The target is TsaE, a tRNA threonylcarbamoyladenosine biosynthesis protein from Paracoccaceae, and the starting design is an 84-residue minibinder. Every structure and outcome here comes from computation, not from laboratory measurement.

Target sequence: MSDRFQLSLTVHSPDATAQIAMRLGEGLGAGDVLLLHGPVGAGKSLFARALIQSRLAALGRWEDVPSPSFTLVQTYDLEDVTLWHADLYRLGDPQEYIELGLDDAFEDAICVIEWADRLGPLIPPGALHLTLTPGKSADTRHLLFHSRNSAWRARIAALEEG

Starting design: MRKNYSPKTNEDRGATLRKWIGKAYRKARSGAITPETQRKRLIFLARQYLPPERAAEVAREYARLNDFPAVAALAIRLFEREVA

In silico complex, binder last:
Amino acid sequence: MSDRFQLSLTVHSPDATAQIAMRLGEGLGAGDVLLLHGPVGAGKSLFARALIQSRLAALGRWEDVPSPSFTLVQTYDLEDVTLWHADLYRLGDPQEYIELGLDDAFEDAICVIEWADRLGPLIPPGALHLTLTPGKSADTRHLLFHSRNSAWRARIAALEEG
Amino acid sequence: MRKNYSPKTNEDRGATLRKWIGKAYRKARSGAITPETQRKRLIFLARQYLPPERAAEVAREYARLNDFPAVAALAIRLFEREVA
């Protein structure tokens, strides 16, 4: 239990949200699972898009990165790893994640997942959770990071300094 | 139209497709997934890597052949044709 952690940040613009996403994304590798939580309009898709586009930009590429609401998963081939962007809002049976291959992706890819509550107990225990909530002003967002895997503490501590 | 998907990038996509196909093959051989799940994974991968008409061809051939190695080889050949 002492291995769990939380980190809270407040940002005051969409650009600041995107900067946090870009900086987090730089350190992600195979086996890293990021779960995005929050109400509609809280910035989950902005965060995912900024993260993924920054990794593609590092390879000299640019793509639109829409949330895959109907297809459930869109993959992006990076140099040495695949990134799986998932939007599980329309997931029917939680066991369907096996039919998509997400069980393998949790171990061998970077996973950025919106609406992961649809997986229930199938969520990897070491995943990094990010909850985005709107603040009092229109451009303010509260970002709460937490994980049962304390190794994330050191990996994301630098996000506070930016 | 953006044409700067380098030959290296397309080779990486081909290698990645082969990797995920290989995982589906090995998991079915070990009993970790069913043959039906293996089929669904190949069709999902085809939709990720191929145009819709080619992915539909993979699904039709799987229904006809019901043979993962043969249909996996088809999917890979279709991908290589698309990037050529």
């Amino acid at each position: 239990m002492s291995d769990r952690f939380q980190l809270s940040l407040t940002v005051h613009s969409p650009d600041a949200t995107a900067q946090i996403a870009m900086r987090l994304g730089e350190g992600l590798g195979a086996g890293d699972v990021l779960l995005l939580h929050g109400p509609v309009g809280a910035g989950k898709s902005l965060f995912a898009r900024a993260l993924i586009q920054s990794r593609l930009a590092a390879l000299g590429r640019w793509e639109d990165v829409p949330s895959p609401s109907f297809t459930l998963v869109q993959t992006y081939d990076l140099e040495d790893v695949t990134l799986w962007h998932a939007d599980l809002y329309r997931l029917g049976d939680p066991q369907e994640y096996i039919e998509l291959g997400l069980d393998d992706a949790f171990e061998d890819a970077i996973c950025v997942i919106e609406w992961a509550d649809r997986l229930g107990p199938l969520i990897p225990p070491g995943a990094l959770h990010l909850t985005l909530t709107p603040g009092k002003s229109a451009d303010t967002r509260h970002l709460l990071f937490h994980s049962r895997n304390s190794a994330w503490r050191a990996r994301i501590a630098a996000l506070e300094e930016g | 139209m953006r044409k700067n998907y380098s030959p290296k990038t397309n080779e990486d996509r081909g290698a990645t497709l082969r990797k995920w196909i290989g995982k589906a093959y090995r998991k079915a051989r070990s009993g970790a997934i069913t043959p039906e799940t293996q089929r669904k994974r190949l069709i999902f991968l085809a939709r990720q890597y191929l145009p819709p008409e080619r992915a539909a061809e993979v699904a039709r051939e799987y229904a006809r052949l019901n043979d993962f190695p043969a249909v996996a080889a088809l999917a890979i050949r279709l991908f290589e044709r698309e990037v050529a």

The binder lays two helices against an acidic face of the target. On helix 1, Arg13 pairs with target Asp77, Lys23 with Asp108, and Lys27 with Asp103 and Asp104, while Trp20 rests against Trp84. On helix 2, Lys40 pairs with target Glu99 and Arg41 with Asp103 and Asp104. Phe44 covers target Val73, Trp84 and Leu100, and Gln48 hydrogen-bonds to a strand's backbone. This design is the current lead at the outset, and each swap below changes a binder residue.

## Variant 1: positions 19, 20 and 23

What happens with K19R, W20R and K23R, all in helix 1?

Prediction: The trio is harmful. In the current lead, Lys19 grazes target Asp108, Lys23 forms a salt bridge with it, and Trp20 lies against Trp84, Asp104, Ala105 and Ala109. Arginine seems a natural partner for these acids, yet the variant cannot be placed reliably, so its contacts are unknown.

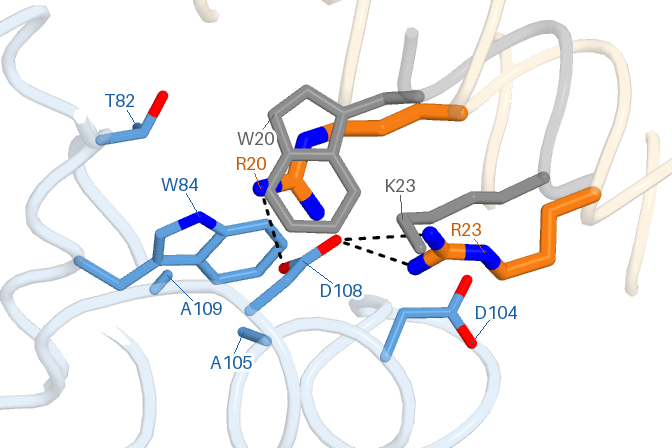
W20R and K23R near target Trp84, Asp104 and Asp108, with old side chains gray, new ones orange and target residues blue. These views use one predicted model apiece and draw its polar contacts as dashes; the text counts only contacts that most of the models share.

## Variant 2: positions 20 and 23

How do W20R and K23R fare alone?

Prediction: They too are harmful. The binding mode is again uncertain, so the loss does not require K19R. Removing Trp20's broad ring or enlarging Lys23's charged tip could be responsible, but the two are not separated.

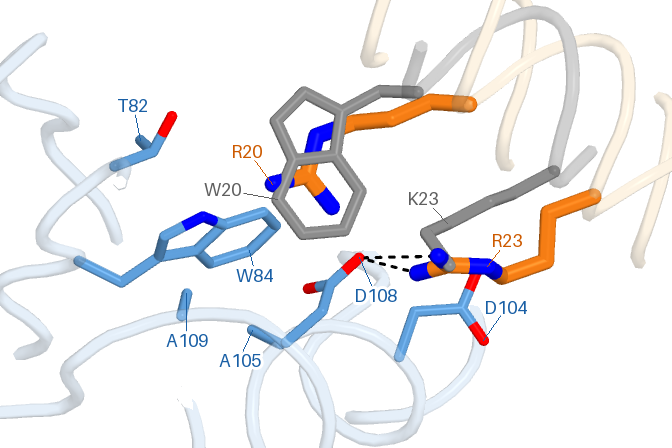
W20R and K23R beside target Trp84, Asp104, Ala105 and Asp108.

## Variant 3: positions 12 and 38

What about D12F in helix 1 with Q38R in helix 2?

Prediction: This pair is very helpful. Asp12 only brushes target Asp77 and Glu79, whereas Phe12 settles against both and against Asp80 and Val81. Replacing a repelling charge with a ring that covers this loop plausibly explains the gain. Position 38 has no lasting contact before or after, though neither swap is tested alone.

Elsewhere, binder Tyr5 gains contact with target Arg61, Thr9 with Glu79 and Tyr49 with Asp77, while Arg41 loses its packing against Ile98. The variant becomes the current lead, carrying both swaps forward.

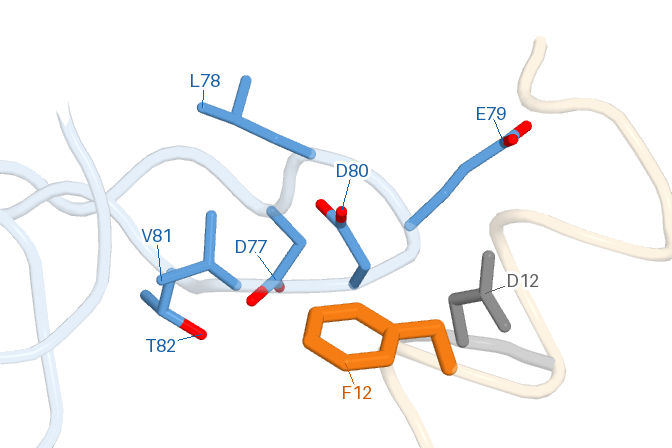
D12F beside target Asp77, Glu79, Asp80 and Val81.

## Variant 4: positions 23 and 49

What follows from K23R in helix 1 and Y49K in helix 2?

Prediction: Together they are very harmful. In the current lead, Lys23 pairs with target Asp108, and Tyr49 leans on Asp77 and hydrogen-bonds to it. Both replacements could pair with those acids, but no dependable arrangement emerges, and charge alone cannot explain why.

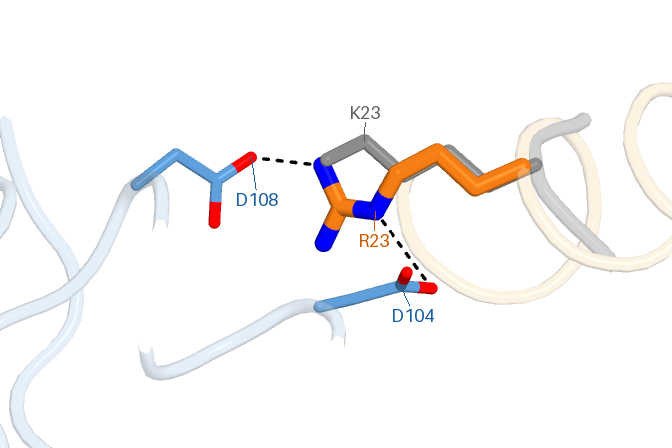
K23R near target Asp104 and Asp108.

## Variant 5: positions 11 and 49

And if Y49K comes with E11R in helix 1?

Prediction: The result is strongly harmful. Glu11 has no regular target partner, so losing Tyr49's hold on target Asp77 is the more visible change. With the complex unresolved, however, an indirect effect of Arg11 is also possible.

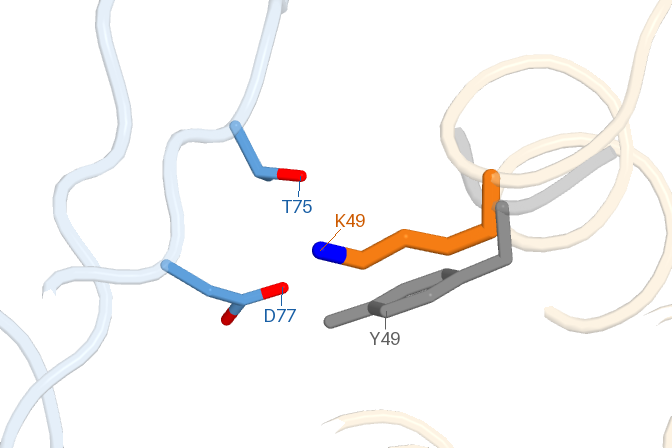
Y49K near target Thr75 and Asp77, overlaid on the earlier design's pose.

## Variant 6: positions 13 and 37

How does the design respond to R13E in helix 1 and T37S in helix 2?

Prediction: The swaps do substantial harm, leaving the binder's position in doubt. Glu13 puts a negative charge where Arg13 pairs with target Asp77, probably turning attraction into repulsion. Ser37 also lacks the methyl group of Thr37, which sits against target Ile98 and Glu99.

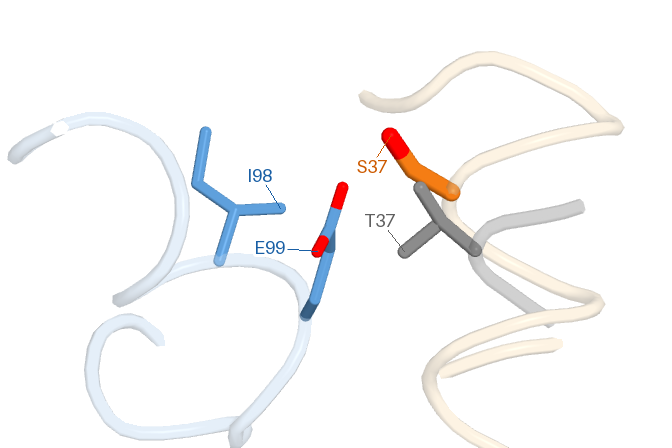
T37S near target Ile98 and Glu99.

## Variant 7: positions 9, 13 and 48

What do T9K and R13V in helix 1 do alongside Q48Y in helix 2?

Prediction: The combination is very harmful, with no trustworthy fit. Thr9 normally hydrogen-bonds to target Glu79, and valine cannot reproduce Arg13's salt bridge. Gln48's amide bonds to the strand at target Val73, Gln74 and Thr75, an arrangement a bulky tyrosine probably cannot copy.

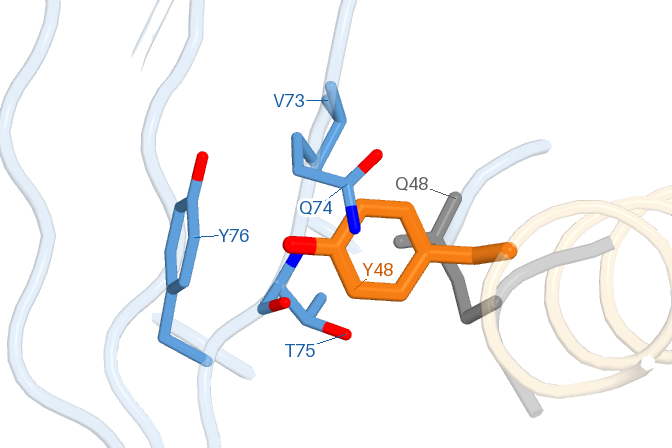
Q48Y near target Val73, Gln74 and Thr75, overlaid on the earlier design's pose.

## Variant 8: positions 40, 44 and 48

How does helix 2 take K40E, F44Y and Q48L?

Prediction: These are highly harmful, and the docking becomes uncertain. Each offers a possible cause. Glu40 reverses the charge facing target Glu99, Tyr44 brings a hydroxyl to the nonpolar patch of Val73, Trp84 and Leu100, and Leu48 has no amide for the strand.

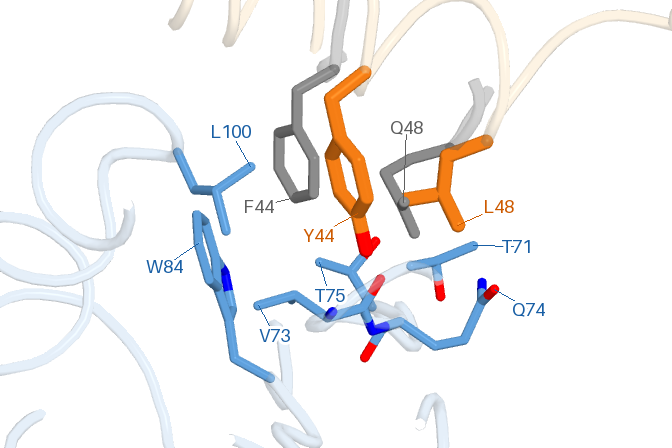
F44Y and Q48L near target Val73, Thr75, Trp84 and Leu100, overlaid on the earlier design's pose.

## Variant 9: positions 3, 48 and 49

What comes of K3G in the N-terminal loop, with Q48L and Y49L in helix 2?

Prediction: The harm is large, and no clear binding mode remains. Glycine removes the side chain touching target Glu63. Leucine side chains cannot hydrogen-bond as Gln48 does to the strand or Tyr49 to Asp77, so they may be too nonpolar for this edge.

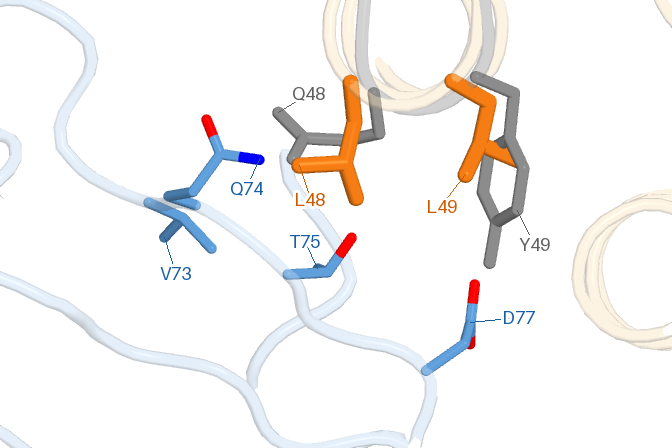
Q48L and Y49L near target Gln74, Thr75 and Asp77, overlaid on the earlier design's pose.

## Variant 10: positions 5 and 40

What is the effect of Y5R in the loop and K40D in helix 2?

Prediction: The pair is severely harmful, and the binder's placement is unreliable. Tyr5 lies against target Arg61 and hydrogen-bonds to Glu63. Arg5 could repel Arg61, while Asp40 could repel Glu99, the salt-bridge partner of Lys40.

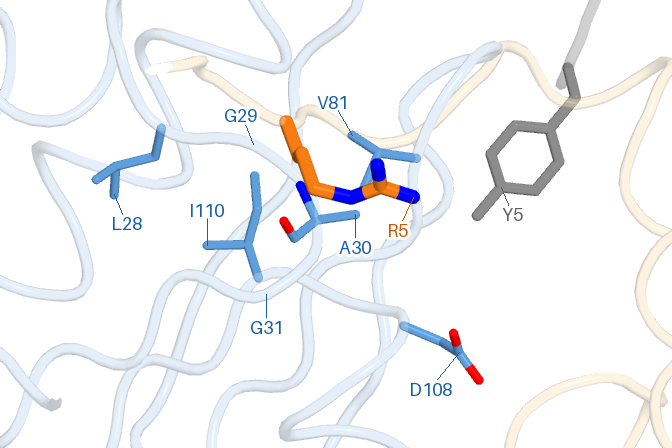
Y5R with target Ala30, Gly31, Val81 and Asp108, overlaid on the earlier design's pose.

## Variant 11: positions 5 and 48

How do the smaller polar residues of Y5N and Q48S perform?

Prediction: They are very harmful. Asn5 only skims target Arg61 and lacks Tyr5's hydrogen bond to Glu63. Ser48 keeps a faint contact with Thr75 but none of Gln48's bonds to the strand. Both side chains appear too short, suggesting that reach matters as well as polarity.

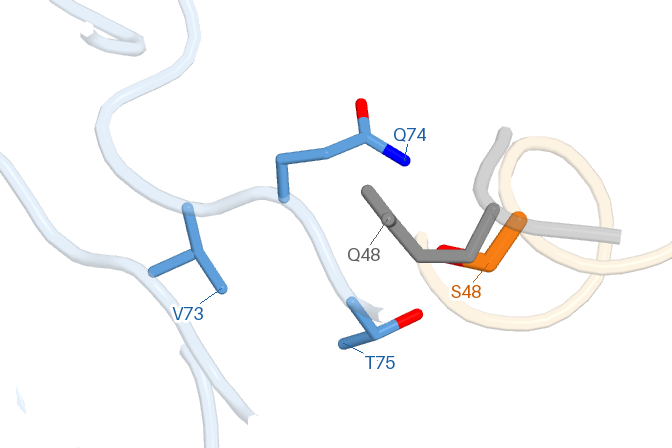
Q48S beside target Val73, Gln74 and Thr75.

## Variant 12: positions 41 and 44

What if R41Y and F44Y put tyrosines into helix 2?

Prediction: Considerable harm results, with no credible model of the complex. Arg41 bridges to target Asp103 and Asp104 and hydrogen-bonds to the Ile98 backbone, roles a neutral ring is unlikely to fill. Tyr44 again adds polarity at the nonpolar patch, though its share is unknown.

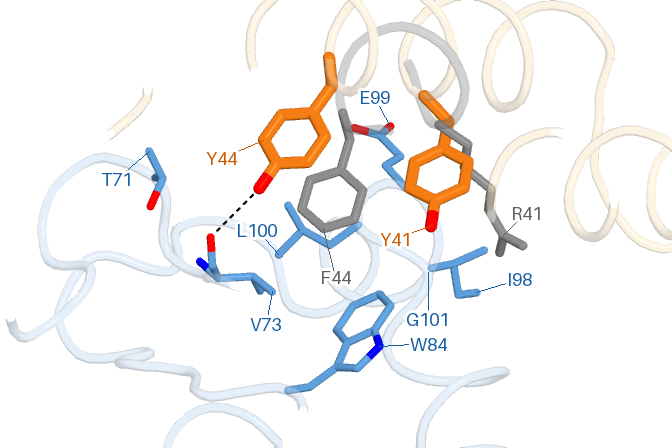
R41Y and F44Y near target Val73, Trp84, Ile98 and Leu100.

## Variant 13: positions 12 and 13

Where do F12E and R13H in helix 1 leave the design?

Prediction: They are strongly harmful, and the pose is unsettled. Glu12 replaces the ring covering target Asp77, Glu79, Asp80 and Val81 with a charge those acids should repel. His13, shorter than arginine and mostly neutral, is probably a poor partner for Asp77.

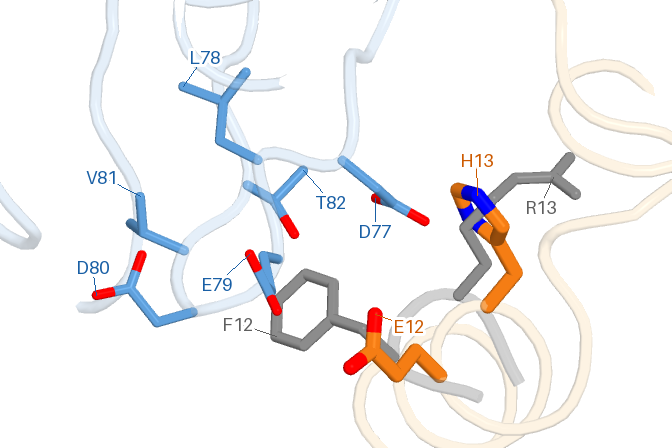
F12E and R13H near target Asp77, Glu79, Asp80 and Val81.

## Variant 14: positions 3, 9 and 13

What happens when K3G in the loop joins T9D and R13Y in helix 1?

Prediction: This set is very harmful. The binder shifts, with Gly3 and Asp9 giving up their predecessors' contacts to target Glu63 and Glu79. Tyr13 touches Tyr76 and hydrogen-bonds to Glu63 and the Asp77 backbone, but the salt bridge is gone. Binder Phe12 leaves Asp77 and Glu79 and meets Arg61, while Lys8 bonds to Gln74 and Thr75. The new contacts apparently do not repay the losses.

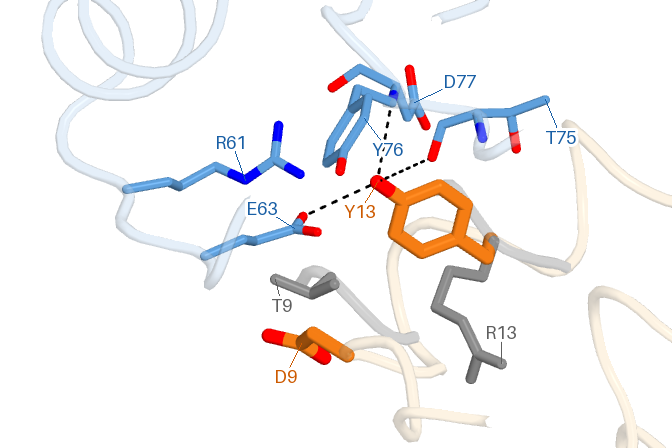
R13Y and T9D near target Glu63, Tyr76 and Asp77, with the old binder overlaid on the new pose.

## Variant 15: positions 20, 37 and 49

How does W20R in helix 1 combine with T37V and Y49K in helix 2?

Prediction: The combination is helpful. Arg20 gives up Trp20's contacts with target Asp104 and Ala105, but stays against Trp84 and forms a salt bridge with Asp108, as binder Lys19 now does. Lys49 replaces a hydrogen bond to Asp77 with a salt bridge. Val37 touches Glu99 but not Ile98. Binder Phe12 trades Asp77 for Thr82, and Thr9 loses its bond to Glu79.

Better charge pairing may explain the gain, but W20R and Y49K both appear in losing variants, so their value seems to depend on the surrounding sequence. No single swap can take the credit, and all three are kept.

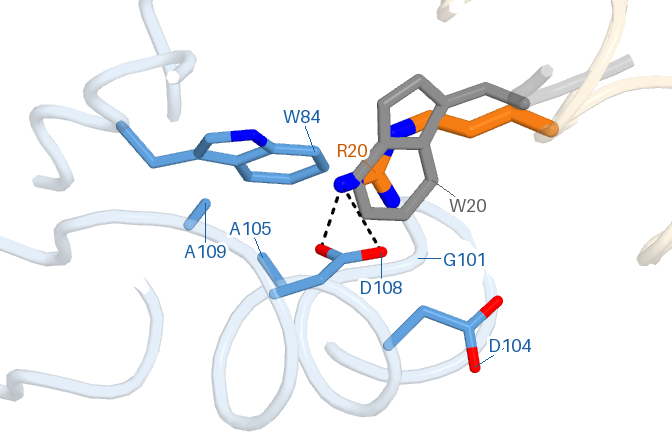
W20R beside target Trp84, Asp104 and Asp108.

## What the predictions favor

Variant 15 is the best design overall, carrying D12F, W20R, T37V, Q38R and Y49K. Its interface is modelled with confidence, and its predicted binding is far better than the start's.

Final design: MRKNYSPKTNEFRGATLRKRIGKAYRKARSGAITPEVRRKRLIFLARQKLPPERAAEVAREYARLNDFPAVAALAIRLFEREVA

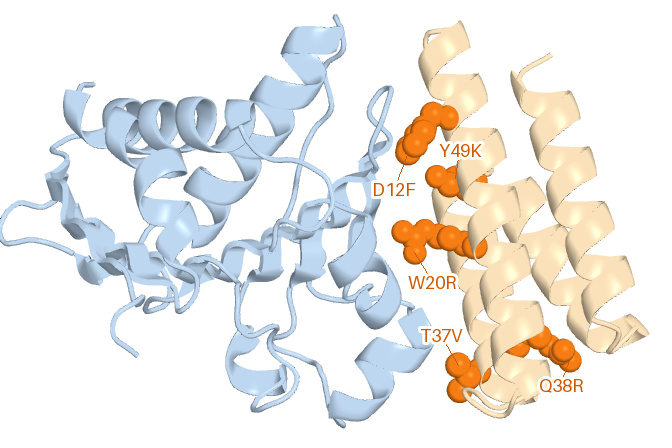
The final complex, with the target pale blue, the binder pale orange and side chains that differ from the start as orange spheres.

The predictions favor positive side chains facing the target's acids: binder Arg13 and Lys49 at Asp77, Lys19, Arg20 and Lys23 at Asp108, Lys27 and Arg41 at Asp103 and Asp104, and Lys40 at Glu99. They also favor Phe12 over target residues 79 to 82, Phe44 on Val73, Trp84 and Leu100, and Tyr5 against Arg61. At position 48, glutamine's length and amide appear to suit the strand at Gln74 and Thr75.

Because swaps always come in groups, the cautions are inferences. The predictions argue against acids at binder positions 12, 13 and 40, and against replacing Tyr5, Arg13, Arg41, Phe44 or Gln48. Even the conservative K23R appears only in losing variants, so matching the target's charge is a starting point, and each side chain must also fit among its neighbors.